# A nanobody against a DksA/TraR-type zinc finger protein

An asparagine just past a pair of cysteines stands out in this site, on a loop of a Gammaproteobacteria protein containing a DksA/TraR C4-type zinc finger domain. The binder is a nanobody (VHH), numbered sequentially along its chain. Every structure and effect here is a computed prediction, and no binding has been measured.

Target sequence: MEKLSNQQLAAIRKRLLQLEKNLSQQMEINRDAASIVALDQTSVGRVSRMGAIQQQSIALSTRRKTCLRLKRVQDALRALADNGYGFCEQCNELIAFERLLARPEANLCISCQNHADTKT

Starting nanobody: QVQLQESGGGLVQAGGSLRLSCAASGSISDAYRVGWYRQAPGKQREFVAISRGSTTNYAGSVKGRFTISRDNAKNTVYLQMNSLEPEDTAVYYCNVIIKYKSYWGQGTQVTVSA

Predicted starting complex, target first:
Amino acid sequence: MEKLSNQQLAAIRKRLLQLEKNLSQQMEINRDAASIVALDQTSVGRVSRMGAIQQQSIALSTRRKTCLRLKRVQDALRALADNGYGFCEQCNELIAFERLLARPEANLCISCQNHADTKT
Amino acid sequence: QVQLQESGGGLVQAGGSLRLSCAASGSISDAYRVGWYRQAPGKQREFVAISRGSTTNYAGSVKGRFTISRDNAKNTVYLQMNSLEPEDTAVYYCNVIIKYKSYWGQGTQVTVSA
Repeated sequence: MEKLSNQQLAAIRKRLLQLEKNLSQQMEINRDAASIVALDQTSVGRVSRMGAIQQQSIALSTRRKTCLRLKRVQDALRALADNGYGFCEQCNELIAFERLLARPEANLCISCQNHADTKT
Repeated sequence: QVQLQESGGGLVQAGGSLRLSCAASGSISDAYRVGWYRQAPGKQREFVAISRGSTTNYAGSVKGRFTISRDNAKNTVYLQMNSLEPEDTAVYYCNVIIKYKSYWGQGTQVTVSA
């Protein structure tokens, strides 16, 4: 019977809590930056307007990636609280501890994640 | 320890419906996740449907045709399968995750004829 030890779970929980804090802070900073760029659009010339549109696009993409990661972190914390953390959602095998230590918000084992990444 | 027993499989023609049941020997109200997986001959076991809390998720090939549900009072998980296709032919397994342990049933055969 394979399962994560209490020590391993404690280490993962600590990393998830720190990651949640960091990502939440990034969401606050990114929201302010996106708002400021949008306000500047009305007062600048064509060349400056194209630069501002590109910066806004980058900020929105970064915000989307941060939001998705934060959601996965929160799902992982919920799984810990509900005593179900560590199982791949696609194949239901236990995810390797080394993968979870590196990426504690992972919901797929490395094999299933690779398949999902190639299905763009 | 929780033991799971699937039932409701069988032979059905394409376009038909089946309802699978998974009876648990103990309470599943504490289950973090309940789910259905399937394994066709010569293939790896694959995800069909999972339910955790108020969230459900389905494999793309069955979305809109299959519905997972559970009755905690009866300690039973269900899979309603509609508009069945020959490609749905497989052994269907019930799975629950409780207290960091994954429990599997023995499976029930579903065969969909053209």

That asparagine, target Asn92, starts out touching binder Arg33, Tyr37, Asn95, Ser102 and Trp104. The site includes the surrounding loop from Asn83 to Glu93, the helical residues Leu9, Ala79, Leu80 and Asp82, and the target's N-terminus. Each round makes substitutions in the nanobody and compares the result with the incumbent, the best design so far.

## 1. R52E/Y100T

Flagging R52E/Y100T: predicted to bind far more loosely than the incumbent, here the starting design. Arg52 in CDR2 forms a salt bridge with target Glu89, while Tyr100 in CDR3 lies against target Leu9, Asn83, Gly84 and Tyr85. The variant has no reliable placement. Glutamate would repel Glu89 and threonine gives up a large ring, so either could be responsible.

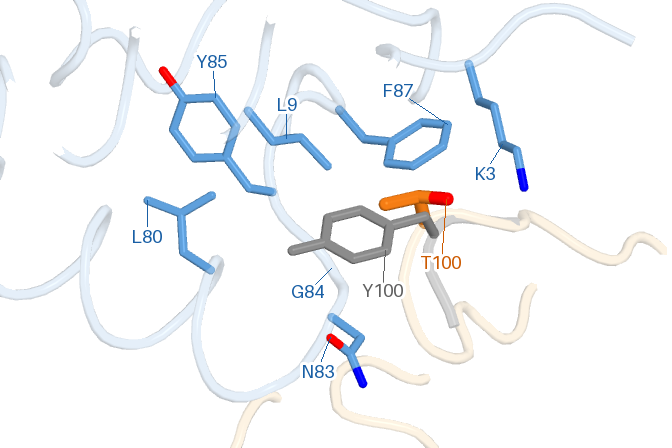
Y100T, with the variant laid onto the earlier pose, shows the old side chain in gray, the new one in orange and target residues including Leu9, Leu80 and Asn83 in blue. The close-ups each come from a single predicted structure, whose polar contacts are dashed; a bond that most other predictions lack is treated as absent in the text.

## 2. Y32T

Taken on its own, Y32T appears to disfavor binding strongly in the model. Tyr32 in CDR1 rests on target Ala79, Asp82 and Gly84, and with threonine the prediction settles on no clear complex. Alanine and glycine leave a flat surface that a ring can cover, probably beyond threonine's reach. The incumbent stays.

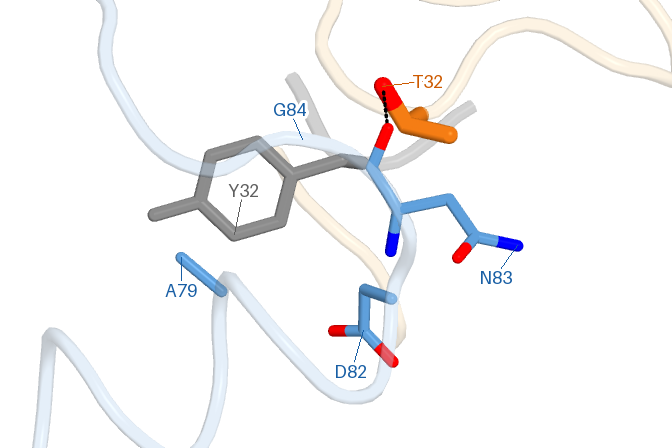
Y32T is shown with target Ala79, Asp82, Asn83 and Gly84.

## 3. I98F/S102D

Consider I98F/S102D, both in CDR3. The pair is predicted to hurt binding badly and is dropped. Ile98 only grazes target Asn83, whereas Ser102 sits against target Phe87 and hydrogen-bonds to Asn92. No dependable arrangement emerges for the variant. A charge beside Phe87 may be costly, or the new ring may disturb the loop.

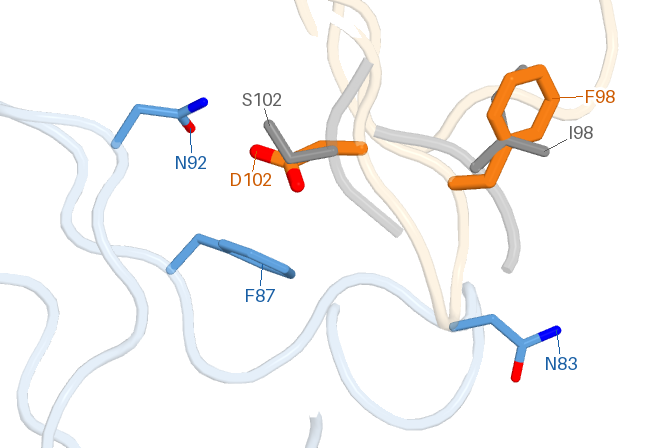
I98F/S102D, laid onto the earlier pose, is shown with target Asn83, Phe87 and Asn92.

## 4. I97S

For I97S, the computed verdict is a loss. Ile97 in CDR3 presses against target Phe87, and the serine variant cannot be placed with confidence. A small polar side chain is presumably a poor partner for that greasy ring. Isoleucine stays.

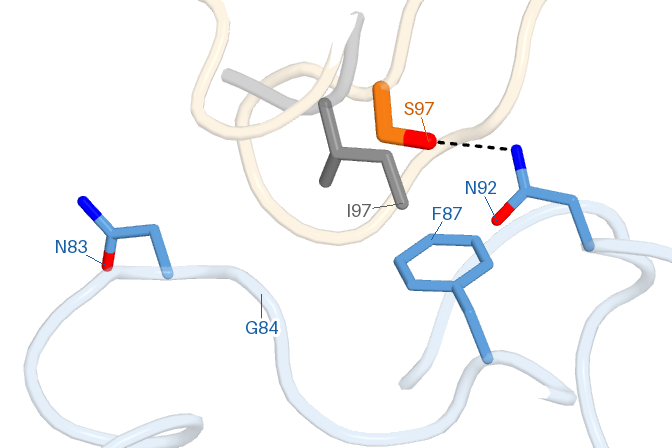
I97S is shown with target Asn83, Gly84, Phe87 and Asn92.

## 5. I98L

Flagging I98L: probably indistinguishable from the incumbent in predicted binding. Both side chains merely brush target Asn83 from this CDR3 position, so exchanging one aliphatic isomer for another changes little at the interface. The incumbent is retained.

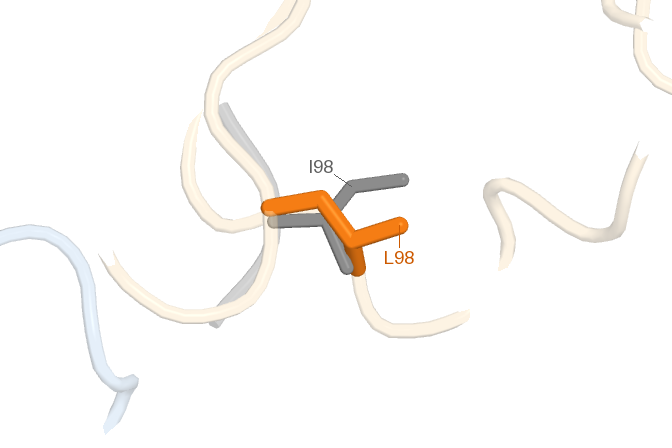
I98L is shown with no target residue close enough to draw.

## 6. Y100F

Taken on its own, Y100F appears to favor binding in the model, and it becomes the incumbent. Removing the hydroxyl costs a hydrogen bond to the backbone of target Leu80, and the Tyr85 contact also goes. The ring now packs against Leu80 itself, while keeping Leu9, Asn83, Gly84 and the backbone-to-backbone hydrogen bond with Asn83. A wholly nonpolar ring seems to suit the two leucines better. Elsewhere, binder Lys101 reaches target Lys3, and binder Ile50 loses its contact with Glu89.

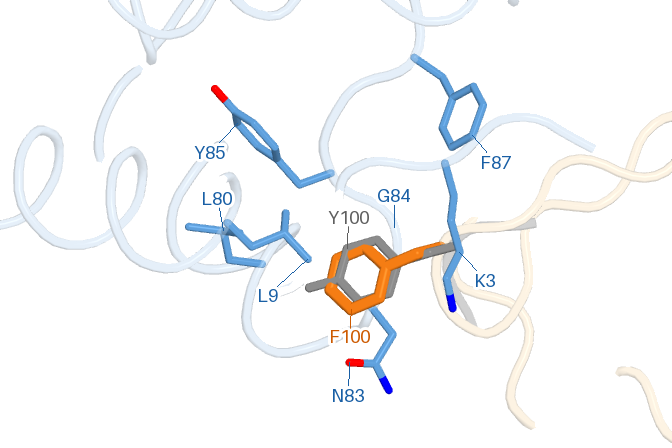
Y100F is shown with target Leu9, Leu80, Asn83, Gly84 and Tyr85.

## 7. N95G/F100Y

Consider N95G/F100Y. It is predicted to hurt binding, so the incumbent stands. Asn95 in CDR3 hydrogen-bonds to target Asn92, which glycine hardly reaches. Binder Ser102 also loses its bond to Asn92, although Tyr37 gains one. Tyrosine at 100 again trades packing on Leu80 for a hydrogen bond to its backbone. Because that undoes the previous gain, the glycine's share of the loss is unclear.

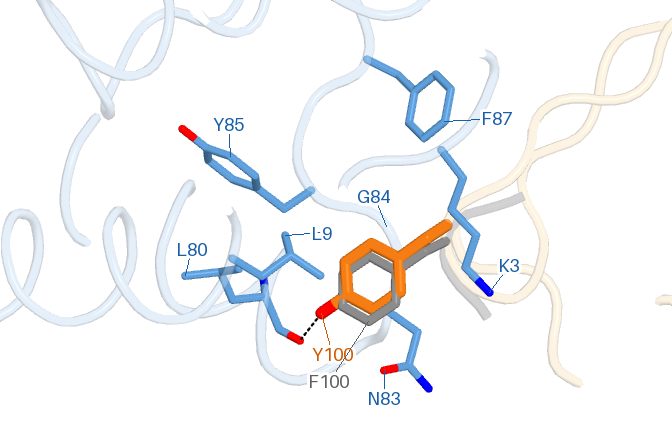
F100Y is shown with target Lys3, Leu9, Leu80, Asn83 and Tyr85.

## 8. R33K/N95Q

For R33K/N95Q, the computed verdict is a loss, and neither is kept. Arg33 in CDR1 hydrogen-bonds to target Asn92 and the Cys88 backbone while lying against Glu89. Lysine retains only the Asn92 bond. Gln95 preserves its position's bond to Asn92 and adds packing there. The contacts suggest that arginine's broad guanidinium group is missed, but the longer glutamine may also contribute.

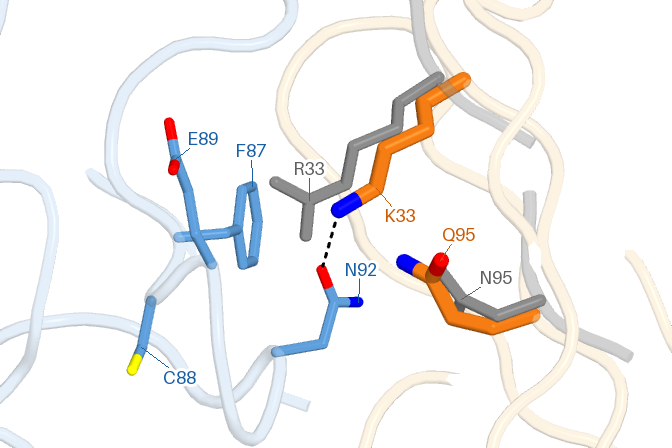
R33K/N95Q is shown with target Phe87, Cys88, Glu89 and Asn92.

## 9. Y32R

Flagging Y32R: predicted to be much looser than the incumbent, which stays. The tyrosine's packing on target Ala79, Asp82 and Gly84 gives way to an uncertain complex. Arginine is long and could in principle pair with Asp82, yet reach and charge apparently do not replace a rigid ring.

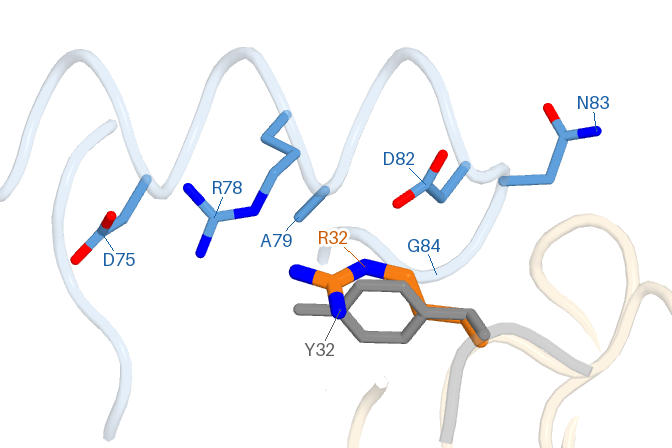
Y32R is shown with target Asp75, Arg78, Ala79, Asp82 and Gly84.

## 10. Y32D/F100Y

Taken together, Y32D/F100Y appears to disfavor binding strongly in the model and is discarded. The variant has no trustworthy placement. Aspartate removes the CDR1 ring and would put a negative charge near target Asp82, while Tyr100 returns a hydroxyl to the Leu80 patch. Earlier rounds make position 32 the likelier main cause, though this one cannot separate them.

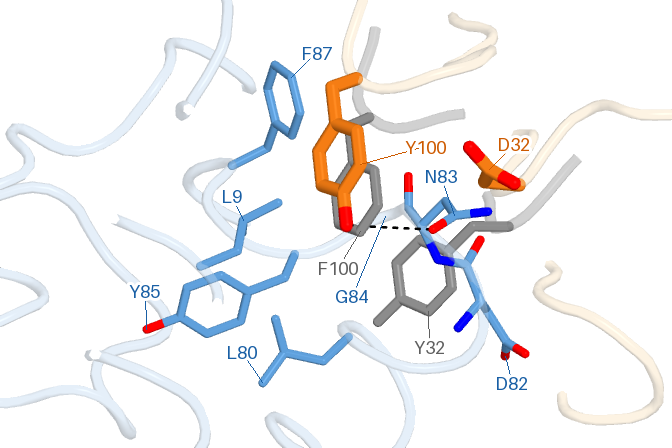
Y32D/F100Y is shown with target Leu9, Leu80, Asp82, Asn83 and Gly84.

## 11. I97T

Consider I97T. It is predicted to hurt binding severely. In the incumbent, Ile97 contacts target Gly84 as well as Phe87, and with threonine no convincing complex forms. Threonine keeps isoleucine's branching but is smaller and polar. Together with the serine result, this suggests a need for nonpolar bulk, and Ile97 stays.

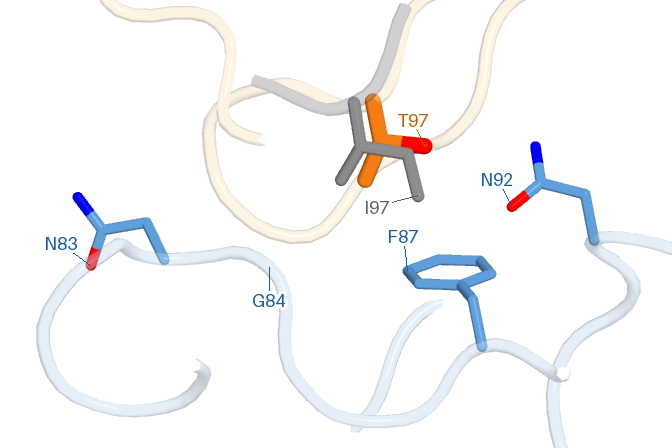
I97T is shown with target Asn83, Gly84, Phe87 and Asn92.

## 12. N95L/K101Y

For N95L/K101Y, the computed verdict is a loss, leaving the incumbent in place. Leu95 packs against target Asn92 but cannot supply asparagine's side-chain hydrogen bond. Tyr101 in CDR3 keeps the lysine's contact with target Lys3 and adds Met1. Binder Tyr37 gains hydrogen bonds to Asn92 and the Gln90 backbone, while Ser102 loses its bond to Asn92. A nonpolar neighbor may suit the Asn92 amide poorly, but neither substitution is isolated.

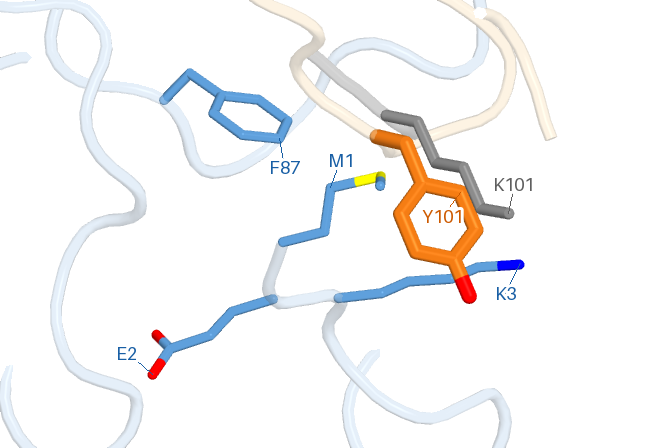
K101Y is shown with target Met1, Glu2, Lys3 and Phe87.

## 13. N95T/Y103V

Flagging N95T/Y103V: predicted to be tighter than the incumbent, so both substitutions are carried forward. Thr95 keeps the hydrogen bond to target Asn92 with a more compact side chain. Also in CDR3, Tyr103 only skims target Met1, and valine makes no lasting contact. Framework Tyr37 now packs on target Gln90 and bonds to its backbone, and binder Ile97 reaches Asn92. The loop may be seated more snugly, though the credit belongs to the pair.

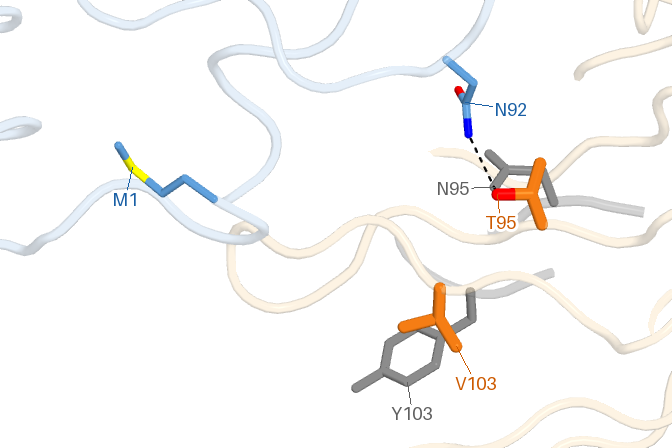
N95T/Y103V is shown with target Met1 and Asn92.

## 14. F100M

Taken on its own, F100M appears to disfavor binding in the model, and phenylalanine stays. Methionine keeps the contacts with target Lys3, Leu9 and Asn83, including the backbone hydrogen bond. It picks up Gly84 and Tyr85 but loses Leu80. Being hydrophobic seems insufficient here, perhaps because a flexible chain fills the space beside Leu80 less well than a ring.

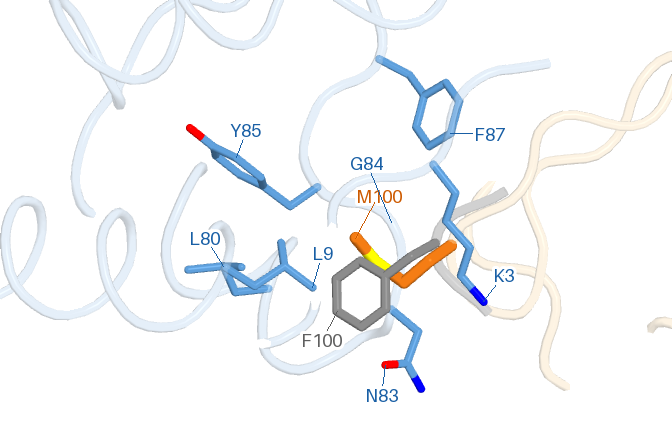
F100M is shown with target Lys3, Leu9, Leu80, Gly84 and Tyr85.

## 15. F100Y

Consider F100Y, this time alone. It is predicted to hurt binding and is not kept. Tyrosine regains the hydrogen bond to the target's Leu80 backbone and touches Gly84 and Tyr85, but stops packing on Leu80 and Lys3. This mirrors round 6 and suggests that nonpolar contact with Leu80 is worth more than the extra bond.

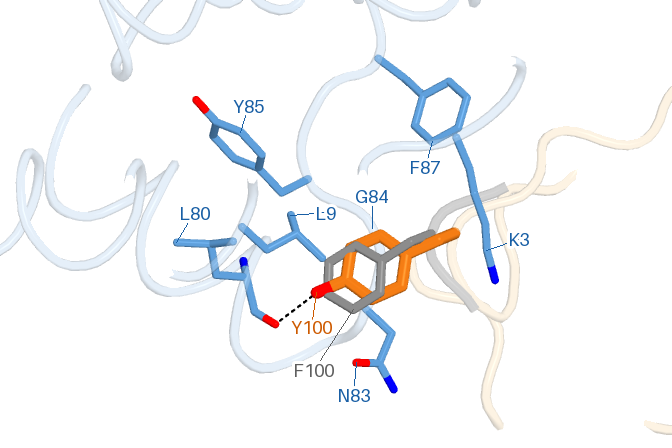
F100Y is shown with target Lys3, Leu9, Leu80, Gly84 and Tyr85.

## 16. I50F

For I50F, the computed verdict is a gain, and the variant becomes the incumbent. Ile50 in CDR2 has no consistent target contact at this stage, and phenylalanine only just reaches target Glu89. Binder Ser102 meanwhile loses a hydrogen bond to the Asn92 backbone. These contacts do not explain the improvement.

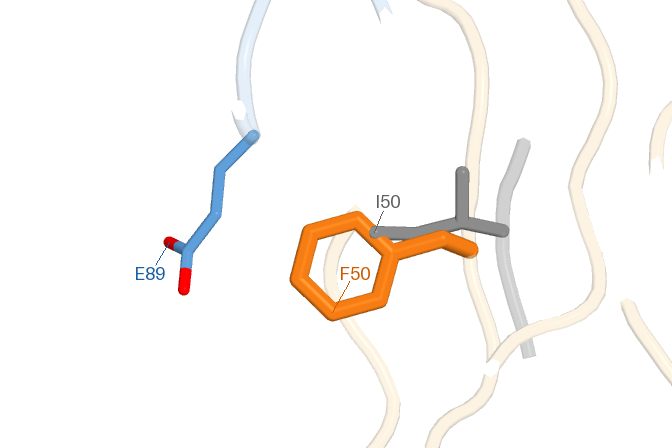
I50F is shown with target Glu89.

## 17. Y32L

Flagging Y32L: predicted to be far looser than the incumbent, which stays. Leucine offers hydrophobic bulk where tyrosine covers target Ala79, Asp82 and Gly84, yet the variant finds no dependable placement. Polar, charged and aliphatic replacements all fare badly, pointing to the flat ring. No other aromatic is tried, so the hydroxyl's role remains open.

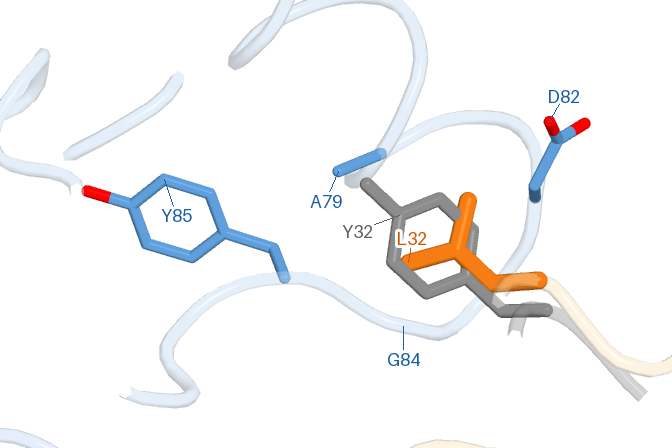
Y32L is shown with target Ala79, Asp82, Gly84 and Tyr85.

## The resulting design

The overall best comes from round 16 and carries I50F/N95T/Y100F/Y103V. Its predicted binding is far better than the starting design's, with moderate confidence in the modelled interface.

Final nanobody: QVQLQESGGGLVQAGGSLRLSCAASGSISDAYRVGWYRQAPGKQREFVAFSRGSTTNYAGSVKGRFTISRDNAKNTVYLQMNSLEPEDTAVYYCTVIIKFKSVWGQGTQVTVSA

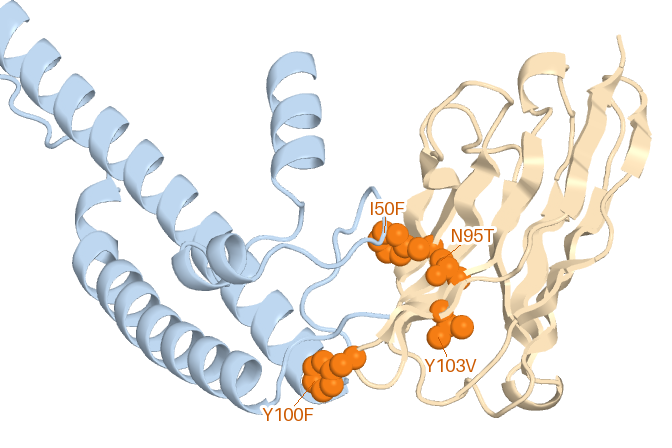
The whole final complex shows the target in pale blue, the binder in pale orange and the side chains that differ from the start as orange spheres.

## What this target wants from a binder

The predictions favor three well-fitted side chains. Binder Tyr32 covers target Ala79, Asp82 and Gly84, and Ile97 supplies nonpolar bulk against Phe87. Phe100 packs on Leu9 and Leu80 while its backbone bonds to Asn83.

Around target Asn92, they favor hydrogen-bonding partners: binder Arg33, which also reaches the Cys88 backbone, and a compact polar residue at 95. Thr95 is supported only together with Val103. Framework Tyr37, Phe47 and Trp104 line the target's Gln90 to Asn92 stretch. Binder Arg52 and Arg45 form salt bridges with Glu89 and Glu93, though neither is tested alone. Phenylalanine is preferred at 50 for unclear reasons, and 98 accepts isoleucine or leucine.

The predictions argue against nonaromatic residues at 32, small polar ones at 97, and tyrosine or methionine at 100. Acidic residues at 52 or 102 and lysine at 33 are also suspect, on the weaker evidence of paired substitutions.